Shaping a nanobody against a general stress protein

The target, a general stress protein from Pseudomonadota: MATPTEMTAAFWKSIKSDRTVMLGLGTDREVHPRPMTALIEGDADGPVWFFTAVGTDLAESIRAPREAFFTLASKDHELFATVHGRITHDLDREMIDRLWNPFVAAWYEDGKDDPKLALLRFDVDTAQLWLNGSSLVAGVKAVLGVDPKRDYRDKVAKVRLDNRGSDARH

The starting binder, a nanobody of 117 residues: QVQLQESGGGLVQAGGSLRLSCAASGSTFGIVSMGWYRQAPGKQRELVAVIILTEILYADSVKGRFTISRDNAKNTVYLQMDSLRPEDTAVYYCNAVVLGYGLEQYWGQGTQVTVSS

Folding the sequences together gives this model.
Amino acid sequence: MATPTEMTAAFWKSIKSDRTVMLGLGTDREVHPRPMTALIEGDADGPVWFFTAVGTDLAESIRAPREAFFTLASKDHELFATVHGRITHDLDREMIDRLWNPFVAAWYEDGKDDPKLALLRFDVDTAQLWLNGSSLVAGVKAVLGVDPKRDYRDKVAKVRLDNRGSDARH
Amino acid sequence: QVQLQESGGGLVQAGGSLRLSCAASGSTFGIVSMGWYRQAPGKQRELVAVIILTEILYADSVKGRFTISRDNAKNTVYLQMDSLRPEDTAVYYCNAVVLGYGLEQYWGQGTQVTVSS
């Protein structure tokens, strides 16, 4: 059995390698998640960042910090996640510089100064992680009521919030 | 956000065969399970067959007679029903489980299967 620490490490590794997640707003199942590129600074433990554009439905739906979630299914199907937190606009110029890469640059004709550029900060609160297909299958069986004798406890690994906000050297 | 549409139901004599189809549309990215339930008059809805990721499960009452399969390119699940019996008479519902905010179920409107003796 993977420990909560091992599950958390697998999560951050998957975010760095796969990057594509489905981002949804609010807690309402009726909100359609959309594919987004998840970016992190360093290797773990901090906000997840999303580049987007002013004027899109996504950017305009975030007027103040609000509840959000994203889902991840790693390409090798060794990790599945639903991640809950809060999302806000945070046009941090130093963060834009650190996260800038050719894939991001392709979306902005005027580069880092493109007036359409918007940067979203996702602060992770909780996540539900399944470290392989077998654990996800067990979760689905519980939802379907297929095996009534089994005790289905959700594995929830809290991902630490980004402590960089409390560090005086930033 | 996922819509499920069943087809293929109808009237058939005992011993006969039917093939049900269920097509998923909408936000199908997160579908982790598709399958079939049935409900006879006066009875509770019961699982018939389901595909969860790569695992397939059947109710004991249909093993060896029913076969579930999936066409991922079409987001469609099929139920081949052979050697039908009058007790298979029911409304058959397509079901999907989607990984979104949590694990969420979606249901089709159902298709009637009637097996006459």
């Amino acid at each position: 059995m993977a420990t909560p620490t091992e599950m958390t490490a697998a999560f951050w590794k998957s975010i760095k390698s796969d990057r594509t997640v489905m981002l949804g707003l609010g807690t309402d199942r009726e909100v359609h998640p959309r594919p987004m590129t998840a970016l992190i600074e360093g290797d773990a433990d901090g906000p997840v960042w999303f580049f987007t554009a002013v004027g899109t439905d996504l950017a305009e739906s975030i007027r103040a910090p609000r509840e959000a979630f994203f889902t991840l299914a790693s390409k090798d199907h060794e990790l599945f996640a639903t991640v809950h937190g809060r999302i806000t606009h945070d046009l941090d110029r130093e963060m834009i510089d650190r996260l800038w890469n050719p894939f991001v640059a392709a979306w902005y004709e005027d580069g880092k100064d493109d007036p359409k550029l918007a940067l979203l900060r996702f602060d992770v609160d909780t996540a539900q992680l399944w470290l392989n297909g077998s654990s996800l299958v067990a979760g689905v069986k519980a939802v379907l009521g297929v095996d009534p004798k089994r005790d289905y406890r959700d594995k929830v690994a809290k991902v630490r919030l980004d402590n960089r906000g409390s560090d005086a050297r930033h | 956000q996922v819509q499920l549409q069943e087809s293929g139901g109808g009237l058939v004599q005992a011993g006969g065969s039917l093939r049900l189809s269920c097509a998923a549309s909408g936000s199908t990215f997160g579908i982790v399970s598709m399958g079939w339930y049935r409900q006879a008059p006066g009875k509770q809805r019961e699982l018939v067959a389901v595909i969860i990721l790569t695992e397939i499960l059947y109710a004991d009452s249909v093993k060896g007679r029913f076969t579930i399969s999936r066409d991922n390119a079409k987001n469609t699940v099929y139920l081949q029903m052979d050697s039908l019996r009058p007790e298979d008479t029911a409304v058959y519902y397509c079901n999907a489980v989607v990984l979104g905010y949590g694990l969420e179920q979606y249901w089709g409107q159902g298709t009637q299967v009637t097996v006459s003796s």

The site combines a mostly hydrophobic helical stretch of the target (L136, V137, V140, K141, V143, L144), a surface of strands (M22, F69, T71, T82, H84, W130) and a loop running from G26 to P33. Numbering is sequential along each chain, so it differs from standard antibody numbering.

Every structure here is a prediction, and each verdict on binding comes from scoring the modelled interface, with nothing measured. Replacements are always in the binder, and each design is built on and compared with the incumbent, the best design so far.

1. S33I in CDR1 and Y106F in CDR3 give a design that is inferior by the score. Binder S33 only grazes target V140 and L144, whereas isoleucine packs against target L136 and V137, and F106 makes no lasting contact. The new hydrophobic contact looks suitable, but the pose shifts and binder Y37 loses its hydrogen bond to the target's L144 backbone. That rearrangement may cost more than it gains.

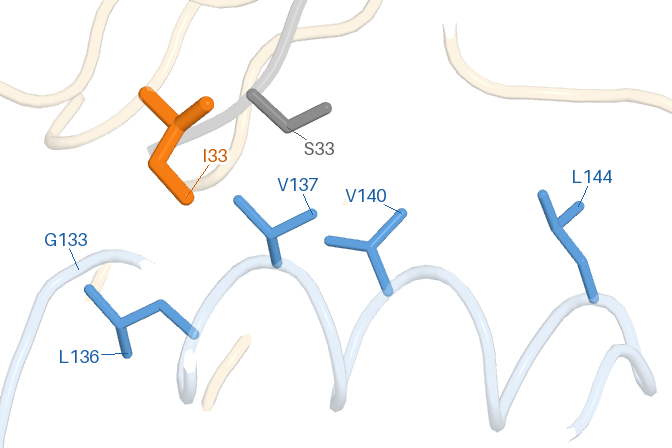
S33I beside target L136, V137, V140 and L144, with the old side chain gray, the new one orange and the target's residues blue. Here and below, any dashes link polar atoms that lie close in one sampled model; the text goes by what most predictions agree on, which may be fewer bonds.

2. With S27Y in CDR1 and L57F in CDR2, the design is superior by the score. Binder S27 offers a hydrogen bond to target H32, while the broad tyrosine ring lies against target M22, H32 and P33. F57 gives up leucine's contact with target K141, so the tyrosine is the likelier source of the gain, though neither is tested alone. Both replacements enter the incumbent.

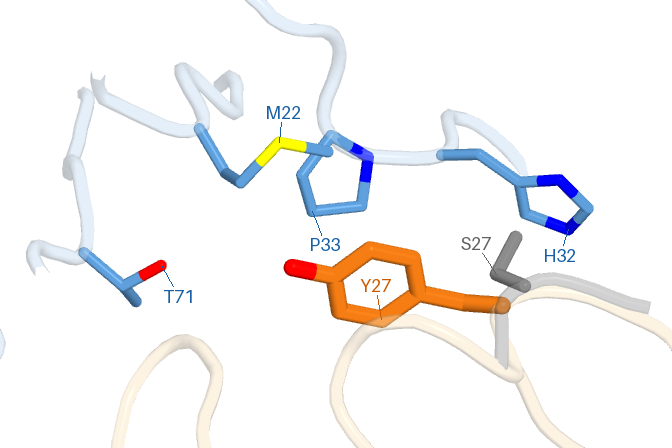
S27Y with target M22, H32, P33 and T71.

3. Pairing N95Y with L103I, both in CDR3, is far inferior by the score. Y95 rests on target L144, which asparagine hardly reaches. Binder L103, however, nestles among target W130, L136, G139, V140 and V143, and isoleucine keeps only W130 and V143. Binder Q105 also loses its hydrogen bond to the target's V143 backbone. Isoleucine branches closer to the backbone than leucine and may fit this hollow poorly.

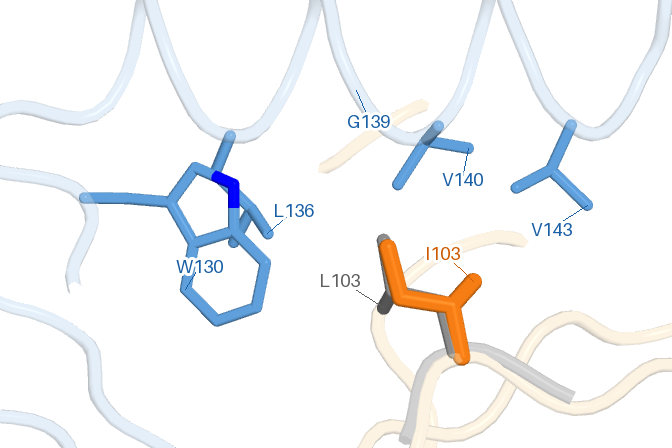
L103I among target W130, L136, G139, V140 and V143.

4. I52F in CDR2 with Y101G in CDR3 is also far inferior by the score, and the model cannot place the binder with confidence. In the incumbent, I52 covers target V137 and V140. Y101 packs against target T27, F69 and H84, while its backbone hydrogen-bonds to target T82 and H84. Glycine removes the ring and may loosen that backbone, and phenylalanine may crowd the helix.

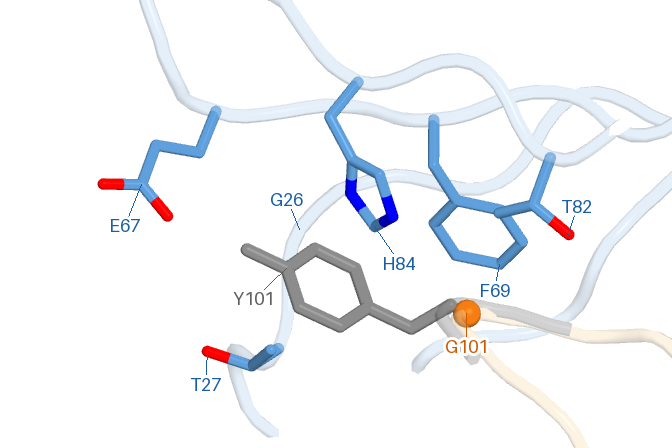
Y101G near target T27, F69, T82 and H84.

5. Combining L53F in CDR2 with L103I proves far inferior by the score, with no reliable binding position. The two original leucines share target L136, and L53 also meets target G133 and V137. Changing both shapes at once probably spoils the fit around the helix. The shared L103I makes it a suspect here and in design 3.

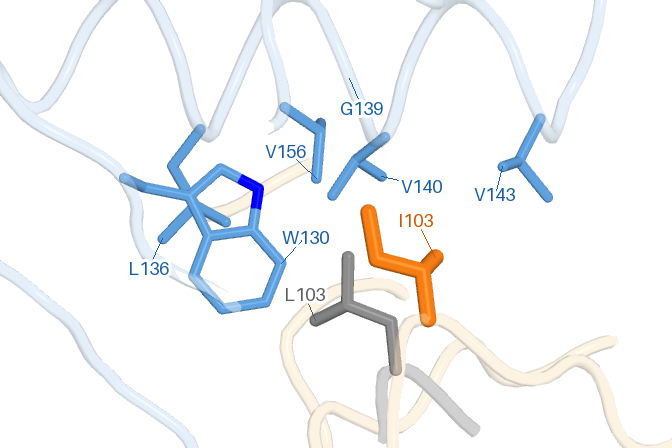
L103I with target W130, L136, V140 and V143.

6. The CDR3 replacements Y101S and L103H leave the design far inferior by the score, and its placement is uncertain. Serine cannot cover target F69 and H84 as tyrosine does, and histidine brings a polar ring to the nonpolar hollow by target W130. Either change could undermine the loop's hold.

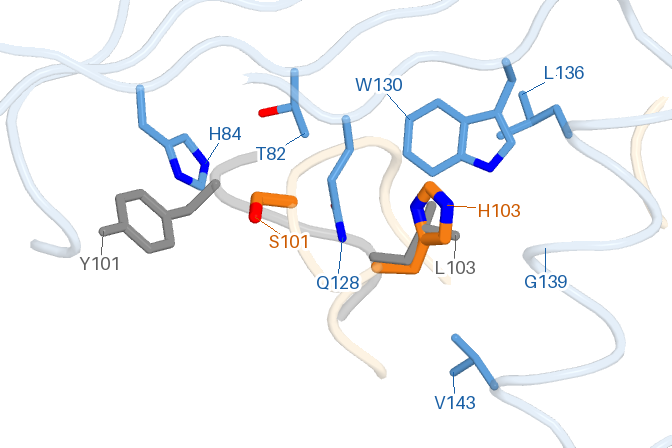
L103H and Y101S, laid onto the incumbent's pose, near target T82, H84, W130 and V143.

7. G102S and E104W, both in CDR3, make a design superior by the score. Binder E104 has no persistent partner in the incumbent, but tryptophan spreads across target D28, R29 and F69. Binder Q1 also joins in, forming backbone hydrogen bonds with target R29 and V31 and resting on target E30. S102 makes no regular contact, and binder L103 lets go of target L136. The large ring probably helps by covering the target's loop, although serine could influence the shape of CDR3. Both are carried forward.

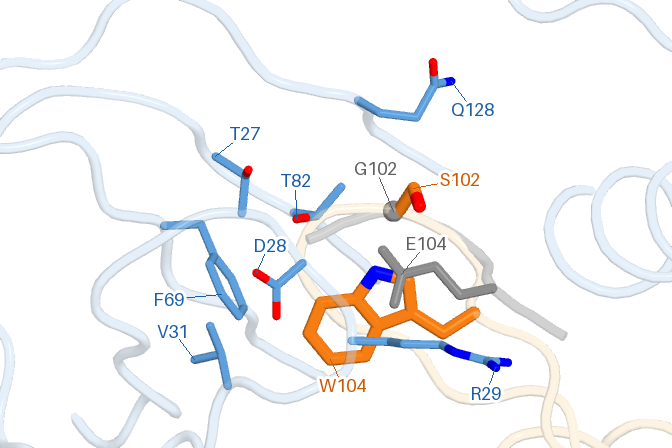
E104W and G102S with target D28, R29, F69, T82 and Q128.

8. The design carrying Y27R in CDR1 and G100N in CDR3 is far inferior by the score and has no dependable pose. In the incumbent, Y27 packs against target M22 and P33 and hydrogen-bonds to target T71, while the G100 backbone bonds to target T82. A flexible, charged arginine may be a poor substitute for a ring on that largely nonpolar patch. Asparagine's share of the loss is unknown.

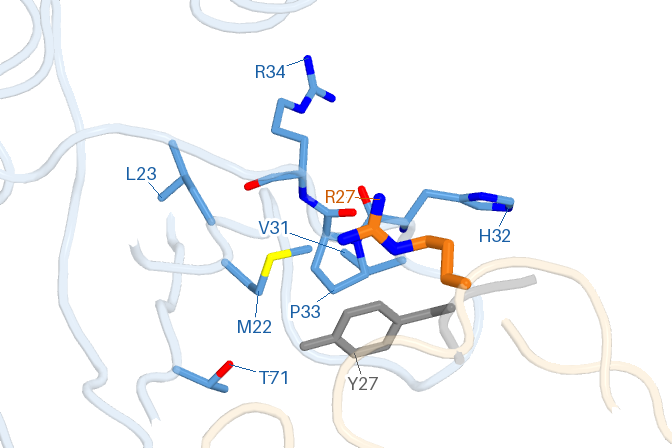
Y27R, laid onto the incumbent's pose, near target M22, H32, P33 and T71.

9. E55M in CDR2 together with W104D is far inferior by the score, and no convincing complex emerges. Binder E55 touches target V137 in the incumbent and pairs with target K141 in the starting design, a salt bridge methionine cannot make. Aspartate removes the ring that covers target D28, R29 and F69, and may be repelled by D28.

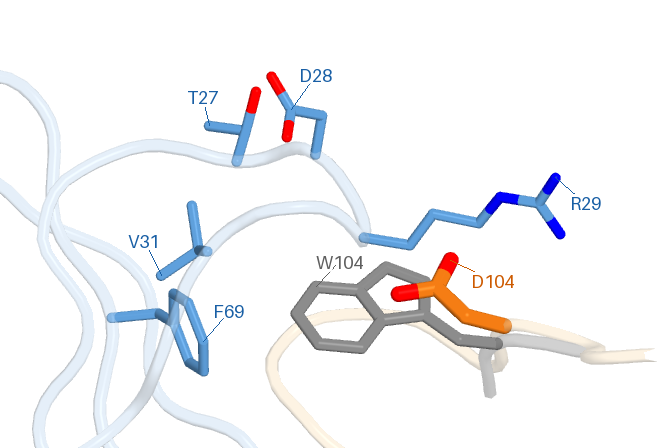
W104D, laid onto the incumbent's pose, beside target D28, R29 and F69.

10. Replacing neighbors in CDR3, G100D and Y101F, is far inferior by the score, with the binder's position unresolved. Phenylalanine keeps the ring but lacks the hydroxyl with which binder Y101 can bond to target E67. Aspartate puts a charge beside the backbone hydrogen bonds to target T82, where shielding it from water could be costly. The pair does not separate these effects.

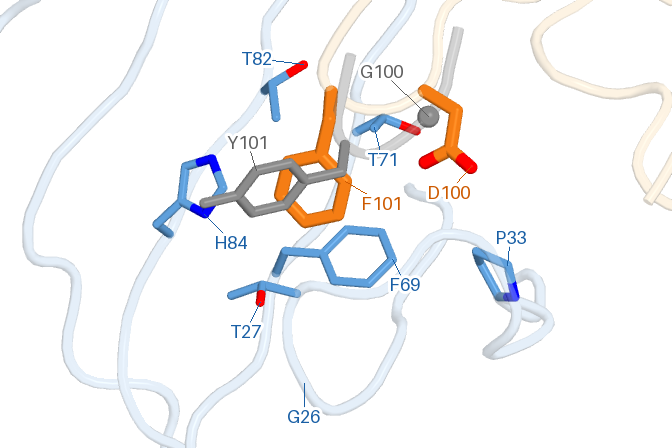
Y101F and G100D with target F69, T71, T82 and H84.

11. By the score, Y101R with W104E is inferior. R101 preserves the backbone bonds to target T82 and H84 and still lies against target F69 and H84, so a long side chain can partly stand in for the ring. E104 makes none of tryptophan's contacts, and binder Q1 leaves the target's loop. This reverses the gains seen in design 7, supporting a role for W104.

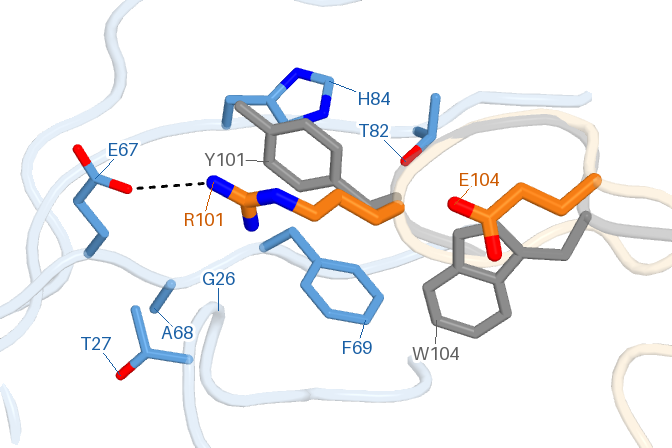
Y101R and W104E with target G26, F69, T82 and H84.

12. L53I in CDR2 and N95F in CDR3 yield a design inferior by the score. I53 retains leucine's contacts with target F80 and L136 but loses target G133 and V137. F95 gains packing against target L144, as tyrosine does in design 3. In neither design is a ring at 95 enough, perhaps because each also weakens a leucine's fit to the helix.

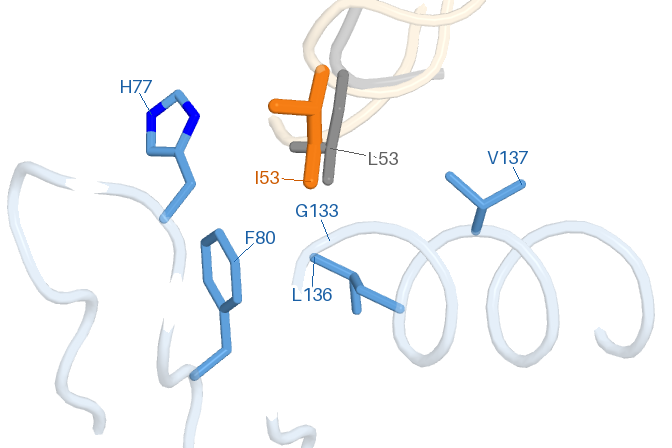
L53I beside target F80, G133, L136 and V137.

13. F57L, restoring the original CDR2 residue, and G100Q in CDR3 are together superior by the score. Q100 keeps glycine's backbone bond to target T82 and adds packing against target F69, so this position has room for a long, neutral side chain. L57 only brushes target K141 and V146, but binder E55 recovers its salt bridge to K141, and binder I52 and L103 regain target K141 and L136, respectively. Binder Y101 loses its bond to target E67, which suggests that bond is dispensable. The gain could come from either replacement, and both join the incumbent.

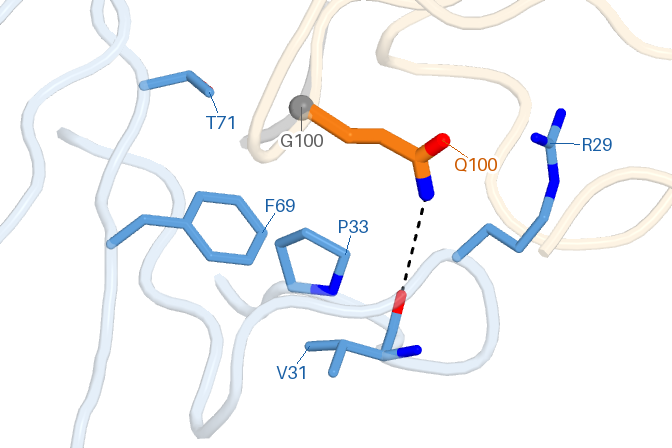
G100Q with target R29, V31, P33, F69 and T71.

14. S33R in CDR1 plus Y101R comes out far inferior by the score, without a trustworthy pose. Arginine at 101 is compatible with a defined complex in design 11, so suspicion falls on binder R33. It brings bulk and charge where serine lightly meets the nonpolar target V140 and L144. The incumbent has changed since that design, so the inference is tentative.

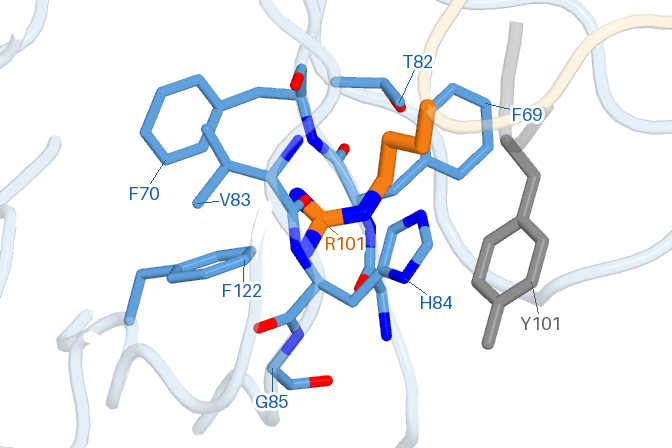
Y101R, laid onto the incumbent's pose, near target F69, T82 and H84.

15. With I52W in CDR2 and L103Y in CDR3, the design is far inferior by the score and cannot be positioned reliably. The original isoleucine and leucine both press on target V140, with I52 also covering target V137 and K141. Large aromatic rings probably overfill spaces that suit these smaller side chains.

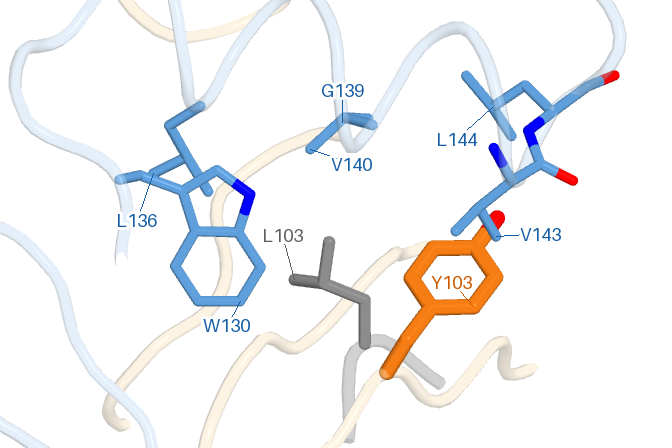
L103Y, laid onto the incumbent's pose, among target W130, L136, V140 and V143.

16. E55R in CDR2 and Y101K in CDR3 produce a design far inferior by the score, again with uncertain placement. Arginine swaps the acid that pairs with target K141 for a like charge, which should repel it. Lysine meanwhile removes the flat surface that tyrosine presents to target T27, F69 and H84.

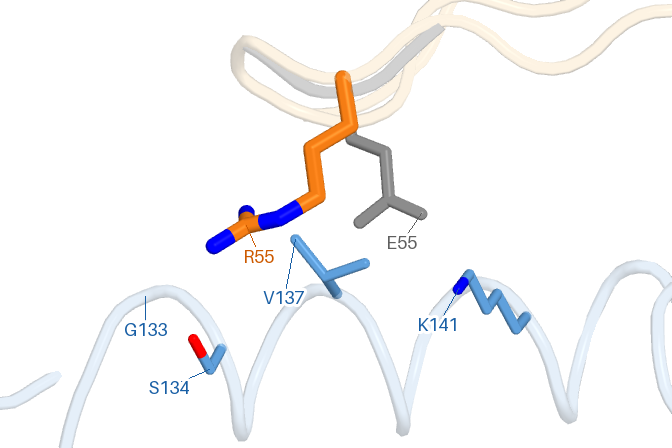
E55R, laid onto the incumbent's pose, near target V137 and K141.

17. G26A in CDR1 with L99E in CDR3 is far inferior by the score, and the model settles on no clear arrangement. Binder G26 scarcely meets target H32, whereas L99 lies against target T71, T82 and W130. Burying a carboxylate in leucine's place is the likelier problem, though alanine could also alter the bend of CDR1.

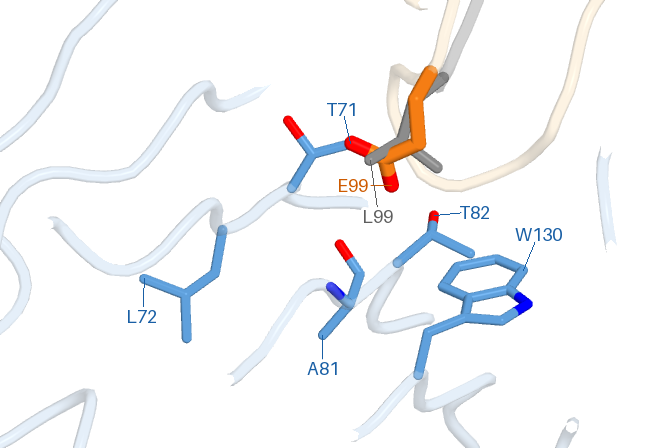
L99E, laid onto the incumbent's pose, beside target T71, T82 and W130.

The best design overall is design 13, which is far superior to the start by the score and has a confidently predicted interface. It carries S27Y, G100Q, G102S and E104W, with position 57 back to leucine.

Its sequence: QVQLQESGGGLVQAGGSLRLSCAASGYTFGIVSMGWYRQAPGKQRELVAVIILTEILYADSVKGRFTISRDNAKNTVYLQMDSLRPEDTAVYYCNAVVLQYSLWQYWGQGTQVTVSS

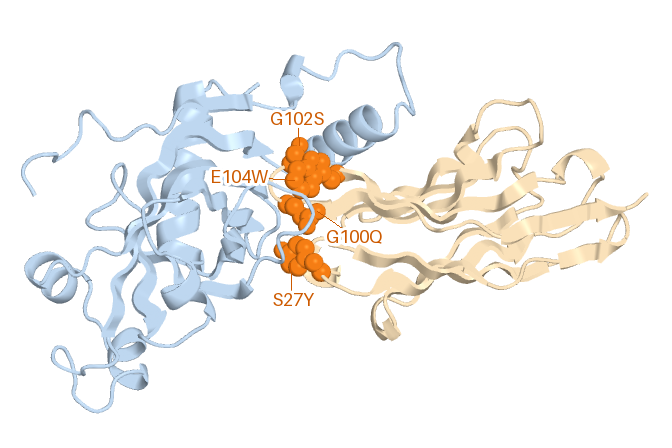
The whole final complex, with the target pale blue, the binder pale orange and the side chains that differ from the start shown as orange spheres.

For this target, the predictions favor a CDR3 that bridges the strands and the helix. On the strands, that means leucine at binder 99 against target W130, with glutamine at 100 and tyrosine at 101 against target F69, their backbones bonded to target T82 and, for 101, H84. On the helix, it means binder I52, L53, V97 and L103 fitting closely, an acid at 55 facing target K141, and binder Y37 and Q105 hydrogen-bonding to the target's backbone.

Added aromatic surface is favored along the target's loop, with tyrosine at binder 27 over target H32 and P33, and tryptophan at 104 over target D28 and R29. The predictions disfavor designs with rings at 52, 53 or 103, isoleucine for either of those leucines, a larger residue at 33, an acid at 99, 100 or 104, or the loss of E55 or Y101. Because replacements come in pairs, these preferences remain inferences about each position.